# Tuning a nanobody against a TfoX/Sxy family protein

The target is a TfoX/Sxy family protein from Pseudomonadota, or possibly one domain of it. The site is a mostly helical surface, with nonpolar side chains and exposed backbone bordered by polar and charged residues.

Target sequence: MAVSEDYVDYVRELLAWVTGLGSKRMFGGVGMSSEGVSFAVLIDDTLYLKADDRNRPMFEAGGAEIFSYQRQGKTQTMSYWSVPGDVLEDPDLLRQWAETALDAAFRAKR

Starting nanobody: EVQLVESGGGLVQAGGSLRLSCVASGIDISTNTMAWYRQPPGNERDWVATIYKDRTRYADSVKGRFTVSRDNAKNTLYLQMNSLEPEDTATYYCWDMRNQIWGQGTLVTVSS

Backbone model:
Amino acid sequence: MAVSEDYVDYVRELLAWVTGLGSKRMFGGVGMSSEGVSFAVLIDDTLYLKADDRNRPMFEAGGAEIFSYQRQGKTQTMSYWSVPGDVLEDPDLLRQWAETALDAAFRAKR
Amino acid sequence: EVQLVESGGGLVQAGGSLRLSCVASGIDISTNTMAWYRQPPGNERDWVATIYKDRTRYADSVKGRFTVSRDNAKNTLYLQMNSLEPEDTATYYCWDMRNQIWGQGTLVTVSS
Repeated sequence: MAVSEDYVDYVRELLAWVTGLGSKRMFGGVGMSSEGVSFAVLIDDTLYLKADDRNRPMFEAGGAEIFSYQRQGKTQTMSYWSVPGDVLEDPDLLRQWAETALDAAFRAKR
Repeated sequence: EVQLVESGGGLVQAGGSLRLSCVASGIDISTNTMAWYRQPPGNERDWVATIYKDRTRYADSVKGRFTVSRDNAKNTLYLQMNSLEPEDTATYYCWDMRNQIWGQGTLVTVSS
């Protein structure tokens, strides 16, 4: 599934505050990073944020869904959760969500 | 230091009501996302309700029976639980998004 250039541009603007924000085409979408550390992916015009055990309650409380895909007839998941539209539309809330995802991404690098 | 302290749990008959409180210190709950979770015996924690500013969200299993609210002057989060069912038996936790911390929990037991 593809992600539109317009959507990528839109999300980049929303996350412009992220230190060292980068994006890179990847299989099926666009990966986003802070100073080279991956914290988000854009797939099917949906923003997904990196999660771990510490920030997972935020996604659950916000009505987000874990990213899933089919592989050889089986449903697979990744530890990335969707950003609901009401969060995406609230800059303060989106920033808070993105900050917990950055924290999770940097914890994973250690 | 940020602390969350739940209270108000206890034993209640099915169909009854309880109000839980979560007193926060070291954090201003008025600008933060706060949530209630519950952990039924032998199970994982489940999300119950969320409040952010004037917005609230509820798990389908409690919608229409539970109401989350807050008193900003007392820095206190509430969960009003009505029409309680035995399936609502759990330890209830409040959770703070900004610091990613949990309270110690308060036990609610609903008897049939």

Every structure and outcome here is computed, and no binding has been measured. Residues are numbered sequentially along each chain, without an antibody numbering scheme.

In the starting model, the binder's framework residues Tyr37, Trp47 and Trp102 meet the target helix bearing Pro57, Glu60 and Ala61. Among the binder's variable loops, CDR2 reaches target Ala61, Gly62, Asp90 and Leu93, while CDR3 covers the region around target Met58, Gln96 and Thr100. Each step mutates the baseline, the best design so far, and is judged against it.

## Step 1: T50V

T50V makes a far poorer predicted binder and is discarded. Binder Thr50 rests against target Ala61 and hydrogen-bonds to its backbone, whereas the variant has no reliable placement. Valine has nearly the same shape but no hydroxyl, which suggests that the hydrogen bond matters.

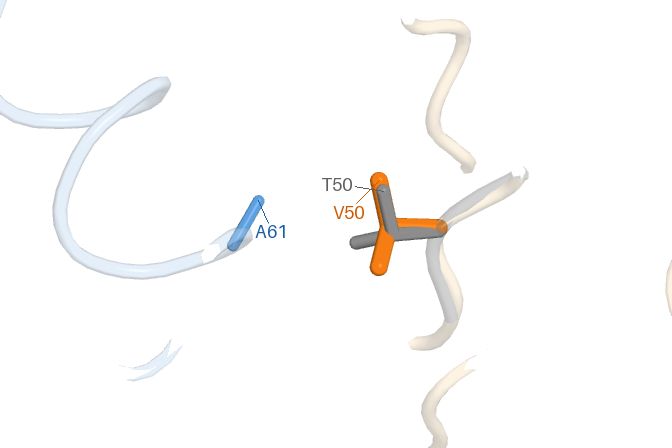
T50V beside target Ala61, with the old side chain gray, the new one orange and the target blue. Here and below, any dashes link polar atoms that lie close in one sampled model; some don't hold up in repeat predictions, and the text doesn't count them.

## Step 2: Y52S

With Y52S, the design is a better predicted binder and becomes the baseline. Binder Tyr52 lay against target Leu93, while serine makes no lasting contact. Binder Arg55 moves its salt bridge from target Asp90 to Asp86, and binder Arg57 leaves target Gly62.

In CDR3, Trp95 and Met97 now reach target Ala61, and Met97 trades packing on target Gln96 for a hydrogen bond from its own backbone. The gain may come from this resettling.

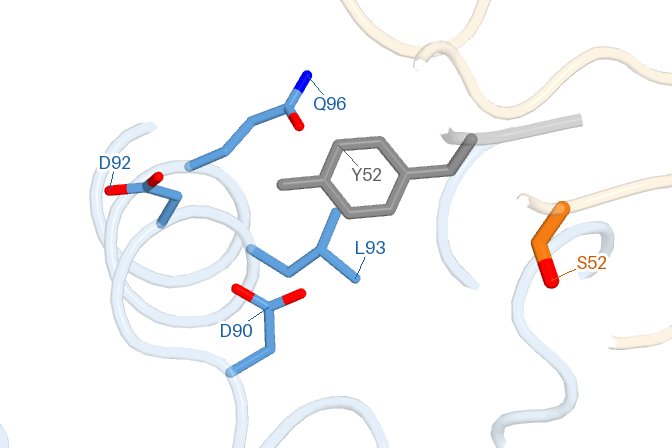
Y52S with target Asp90, Asp92, Leu93 and Gln96.

## Step 3: M97S

The M97S variant is a poorer predicted binder, so the baseline stands. Binder residue 97 keeps its backbone hydrogen bond to target Gln96 but no longer covers target Met58 and Ala61. The backbone of binder Arg98 also loses its bond to that glutamine. In this design, serine probably leaves the nonpolar patch underpacked.

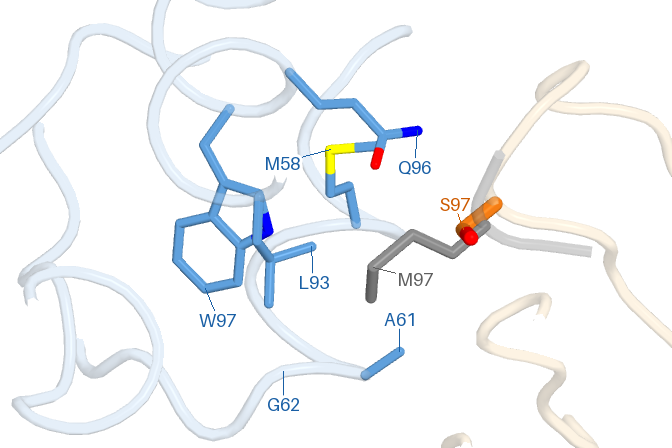
M97S among target Met58, Ala61, Leu93, Gln96 and Trp97.

## Step 4: T50S + R55K + R57W

T50S + R55K + R57W yields a much poorer predicted binder and is dropped. In the baseline, binder Thr50 and Arg57 hydrogen-bond to the backbone of target Ala61, and binder Arg55 pairs with target Asp86. The variant cannot be placed with confidence. Tryptophan is the least conservative replacement, but the effects cannot be separated.

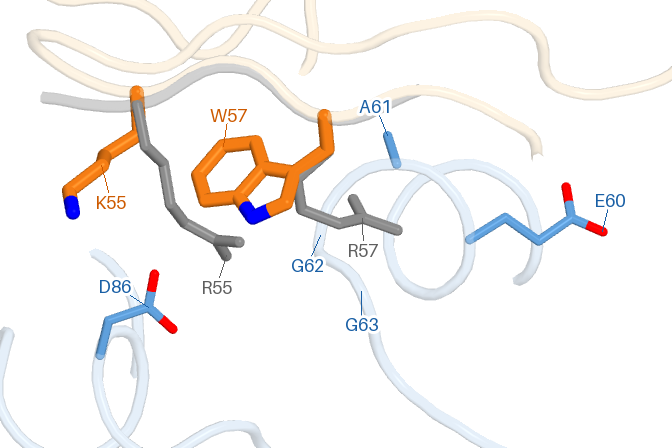
R57W and R55K laid onto the earlier pose, near target Glu60 to Gly63 and Asp86.

## Step 5: A35L + T50L + R55K + R57Y

A far poorer predicted binder results from A35L + T50L + R55K + R57Y, and none is kept. The same CDR2 contacts are altered, along with CDR1 Ala35, which grazes target Ala61. No convincing complex forms. Leucines at binder positions 35 and 50 may crowd the helix, and the latter cannot replace the threonine's hydrogen bond.

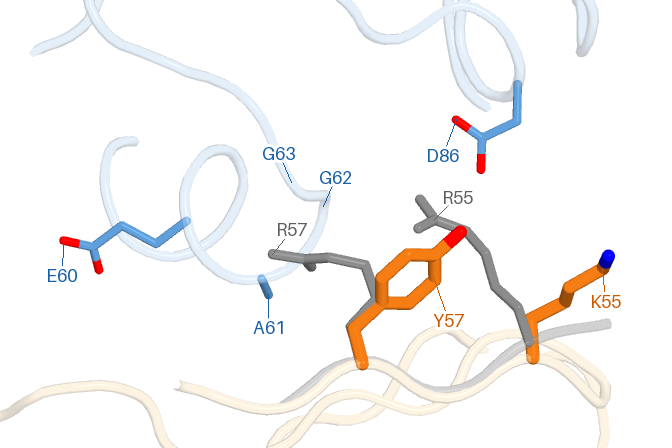
R57Y and R55K overlaid on the earlier pose, with target Glu60 to Gly63 and Asp86.

## Step 6: R55G

R55G alone produces a far poorer predicted binder, leaving the baseline in place. Glycine removes the CDR2 side chain that forms a salt bridge with target Asp86, and the binding mode becomes uncertain. Lost charge, added loop flexibility or both could be responsible.

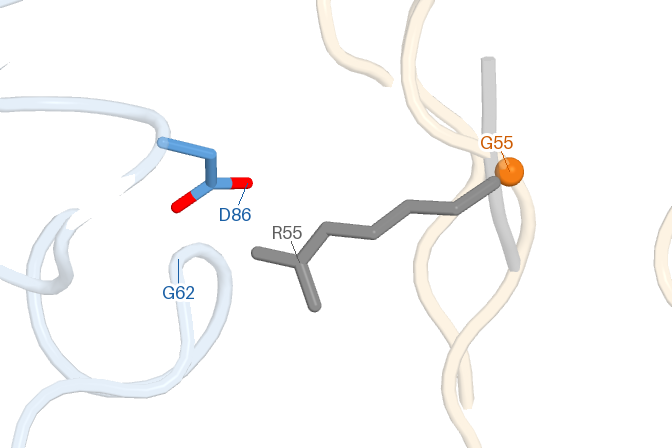
R55G laid onto the earlier pose, beside target Gly62 and Asp86.

## Step 7: T50D + R55L + W95N

After T50D + R55L + W95N, the nanobody is a much poorer predicted binder, and the set is rejected. Binder Trp95 had covered target Pro57, Met58 and Ala61, a surface too broad for asparagine. Binder Asp50 would bring negative charge near the target backbone, and binder Leu55 cannot pair with target Asp86. Any of these might explain why no dependable pose emerges.

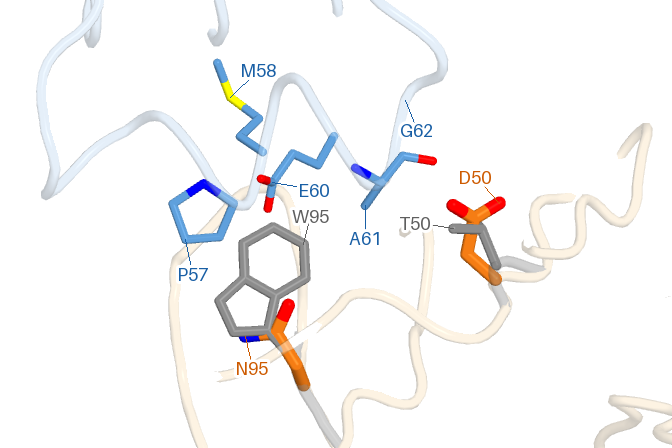
W95N and T50D on the earlier pose, with target Pro57, Met58 and Ala61.

## Step 8: T50M + R57P + R98L + Q100F

T50M + R57P + R98L + Q100F gives a far poorer predicted binder and is set aside. In the baseline's CDR3, Arg98 bonds through its backbone to target Gln96, and Gln100 brushes target Met58 and Thr100. The variant's contacts are too uncertain to read. Losing the CDR2 side chains that bond to target Ala61 is one plausible cause.

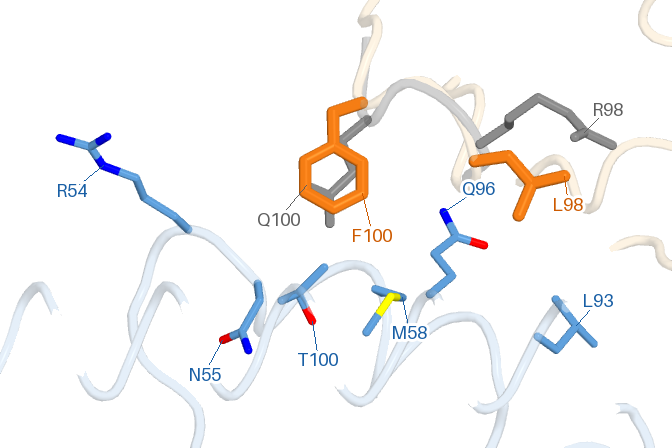
Q100F and R98L on the earlier pose, near target Asn55, Met58, Gln96 and Thr100.

## Step 9: R55Y + R57K + M97Y + R98H

The design carrying R55Y + R57K + M97Y + R98H is a far poorer predicted binder and goes no further. It has no well-defined position on the target. Binder Tyr55 lacks the charge that paired with target Asp86, and rigid Tyr97 may fit target Met58 and Ala61 less readily than methionine. The other mutations may contribute too.

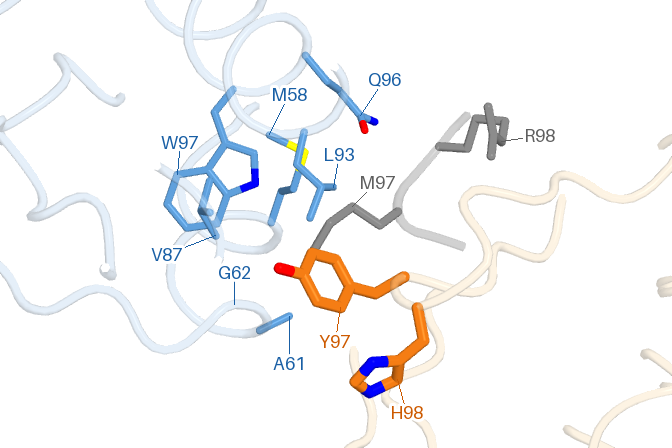
M97Y and R98H with target Met58, Ala61, Leu93, Gln96 and Trp97.

## Step 10: R55Y + R57I + W95I + R98S

Combining R55Y + R57I + W95I + R98S makes a much poorer predicted binder, so the baseline holds. The new CDR2 side chains cannot reproduce the salt bridge to target Asp86 or the hydrogen bond to target Ala61, and binder Ile95 offers the helix less surface than tryptophan. Together these losses may account for the lack of a credible complex.

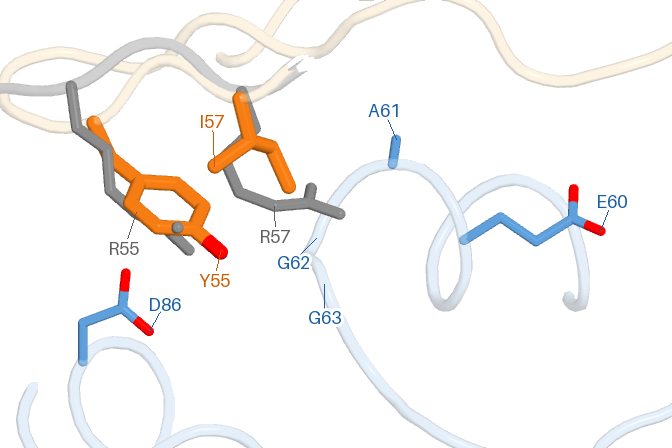
R57I and R55Y overlaid on the earlier pose, beside target Glu60 to Gly63 and Asp86.

## Step 11: R57P

By itself, R57P leaves a far poorer predicted binder and is not retained. Binder Arg57 had hydrogen-bonded to the backbone of target Ala61, and the variant finds no secure placement. Proline cannot donate that bond and may also distort the binder's backbone.

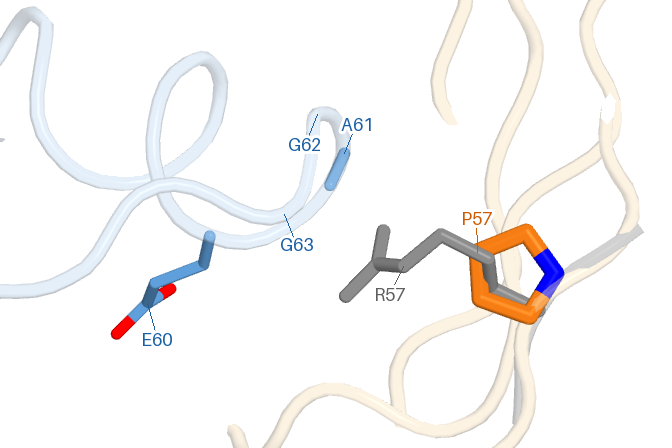
R57P laid onto the earlier pose, next to target Glu60 to Gly63.

## Step 12: A35Q + R55M + R98F

A35Q + R55M + R98F also gives a far poorer predicted binder and is discarded. Binder Gln35 adds bulk near target Ala61, binder Met55 has no charge for target Asp86, and binder Phe98 replaces the arginine beside target Gln96. Without a trustworthy pose, the cause remains open.

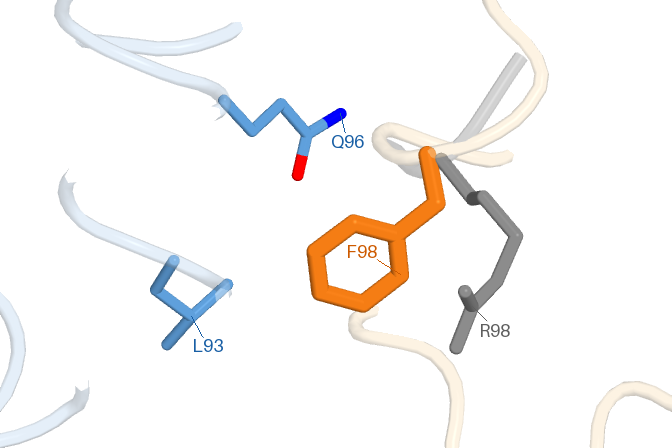
R98F on the earlier pose, with target Leu93 and Gln96.

## Step 13: T33M + S52Y + R55K

T33M + S52Y + R55K creates a far better predicted binder, which becomes the baseline. In CDR1, Thr33 made no stable contact, but Met33 reaches target Met58, Ala61 and Trp97, a nonpolar patch suited to its flexible side chain. The restored binder Tyr52 lies against target Asp90 and Leu93 and hydrogen-bonds to the aspartate. Binder Lys55 only skims target Asp86.

Binder Trp95 and Met97 withdraw from target Ala61. Met97 gains packing on target Leu93 and Gln96 while losing its backbone hydrogen bond, and binder Arg57 regains target Gly62. The new packing by Met33 is an attractive explanation, although no variant isolates it.

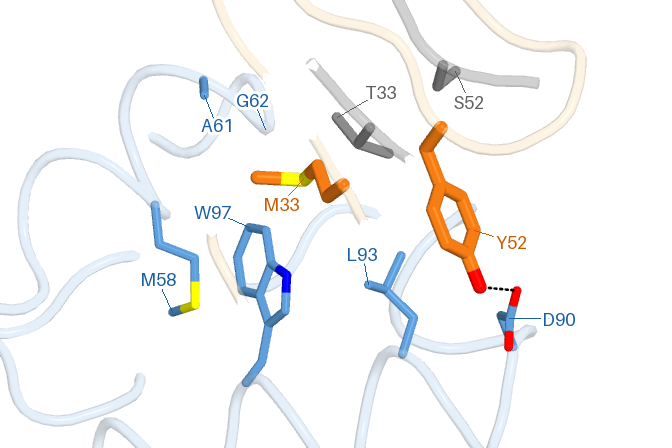
T33M and S52Y with target Met58, Ala61, Asp90, Leu93 and Trp97.

## Step 14: D54E + T56L + Q100L

With D54E + T56L + Q100L, the design is about as good a predicted binder as the baseline, which is retained. Binder positions 54 and 56 have no persistent target contact before or after. Binder Leu100 keeps the glutamine's contacts with target Asn55 and Thr100 and adds target Arg54, without evident net benefit.

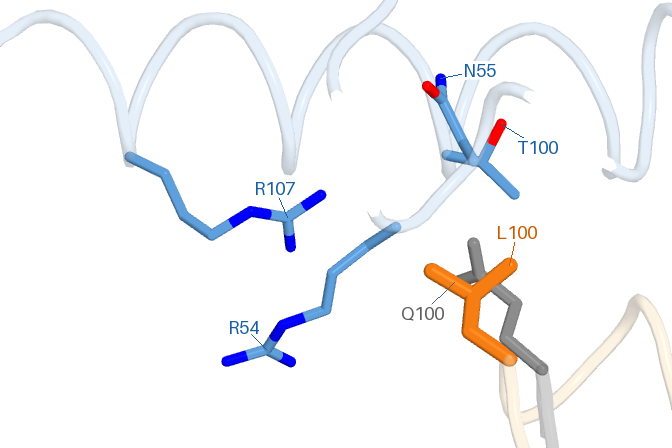
Q100L with target Arg54, Asn55, Thr100 and Arg107.

## Step 15: N32D + K55V + R57G

The N32D + K55V + R57G variant is a far poorer predicted binder and is dropped. It docks differently. Binder Val55 sits against target Pro57, Glu60 and Ala61, away from Asp86. Binder Gly57 lacks the arginine's hold on target Ala61 and Gly62 and merely grazes target Asp53, Arg56 and Pro57. Binder residue 32 loses its faint contact with target Gln96. The shift suggests that the basic CDR2 residues help set the orientation.

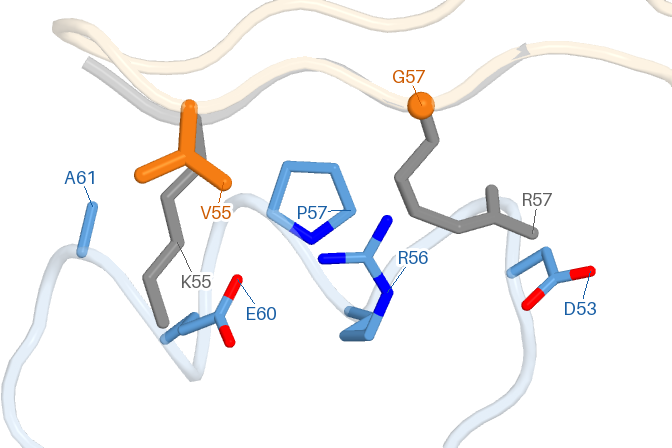
R57G and K55V, with the old binder laid onto the new pose near target Asp53, Arg56, Pro57, Glu60 and Ala61.

## Step 16: I29V + T56L + M97S + Q100L

A better predicted binder comes from I29V + T56L + M97S + Q100L, and all four enter the baseline. Binder positions 29 and 56 still make no steady contact. Binder Leu100 again adds target Arg54, while binder Ser97 gives up packing on target Met58 and Leu93 and scarcely meets Gln96.

The contacts do not explain the gain. M97S was harmful in step 3, and may be tolerated now because binder Met33 covers target Met58 and Ala61.

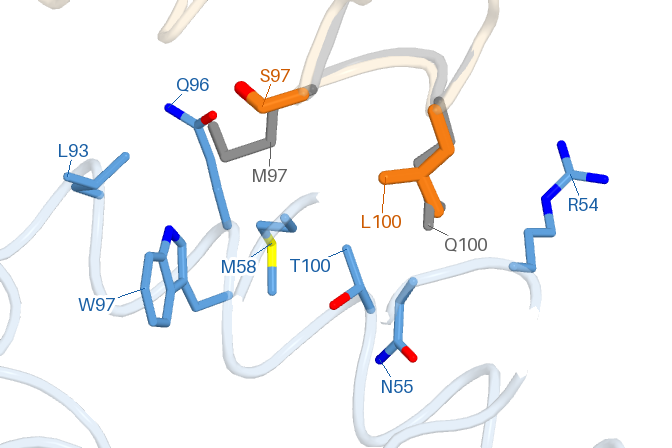
Q100L and M97S with target Arg54, Asn55, Met58, Leu93, Gln96 and Thr100.

## Step 17: W95I + S97G + R98E + L100N

W95I + S97G + R98E + L100N turns the design into a far poorer predicted binder and is rejected. Within CDR3, it removes the ring covering target Pro57 and Met58, reverses the charge beside target Gln96, and replaces the leucine against target Arg54, Asn55 and Thr100. Reduced packing and a looser loop could explain why no reliable complex is found.

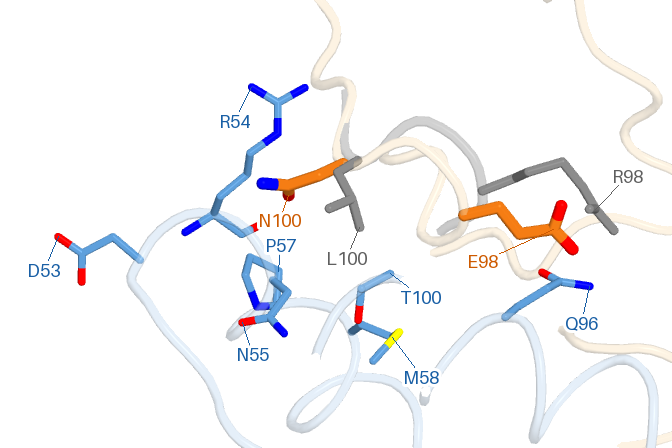
L100N and R98E on the earlier pose, near target Arg54, Asn55, Gln96 and Thr100.

## Step 18: Y52F

Y52F makes a poorer predicted binder, so tyrosine stays. Binder Phe52 still lies against target Leu93 but loses both the hydrogen bond and the packing with target Asp90. Since only the hydroxyl is removed, that interaction appears useful in this baseline, even though serine was preferred in the setting of step 2.

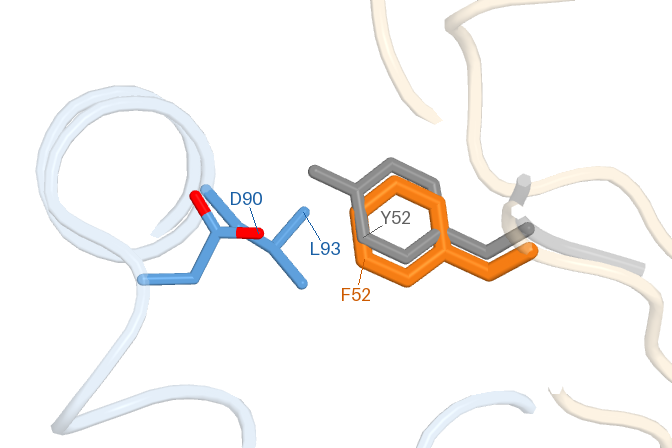
Y52F with target Asp90 and Leu93.

## What the target wants

The best design comes from step 16 and is a far better predicted binder than the start, with a confidently modelled interface. Its net mutations are I29V + T33M + R55K + T56L + M97S + Q100L.

Final sequence: EVQLVESGGGLVQAGGSLRLSCVASGIDVSTNMMAWYRQPPGNERDWVATIYKDKLRYADSVKGRFTVSRDNAKNTLYLQMNSLEPEDTATYYCWDSRNLIWGQGTLVTVSS

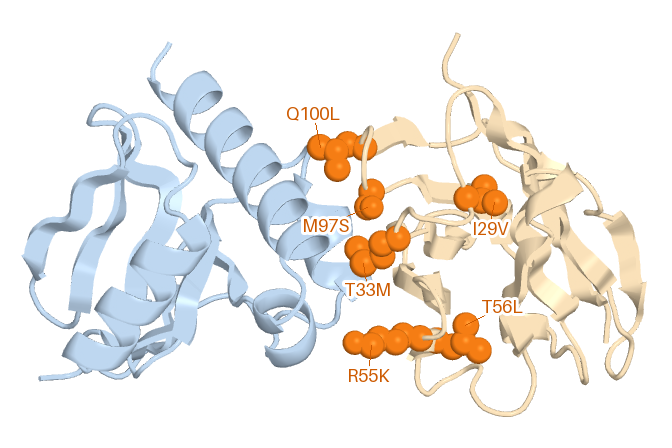
The final complex, with the target pale blue, the binder pale orange and side chains that differ from the start as orange spheres.

The predictions favor nonpolar cover over target Pro57, Met58 and Ala61. Binder Trp95 and a flexible methionine at position 33 supply it, alongside the untested framework aromatics Tyr37, Trp47 and Trp102. With Met33 present, binder position 97 can apparently be small, while binder Arg98 and Leu100 pack at the edges.

They also favor hydrogen-bond donors for the backbone of target Ala61, namely binder Thr50 and Arg57. The acidic border suits polar and basic partners: in the final model, binder Tyr52 and Lys53 engage target Asp90, and binder Lys55 pairs with target Asp86.

The binder changes that the predictions most clearly disfavor are valine at 50, glycine at 55, proline at 57 and, in the final design, phenylalanine at 52. Shrinking Trp95 or enlarging Ala35 also looks risky, though those changes appear only in combinations.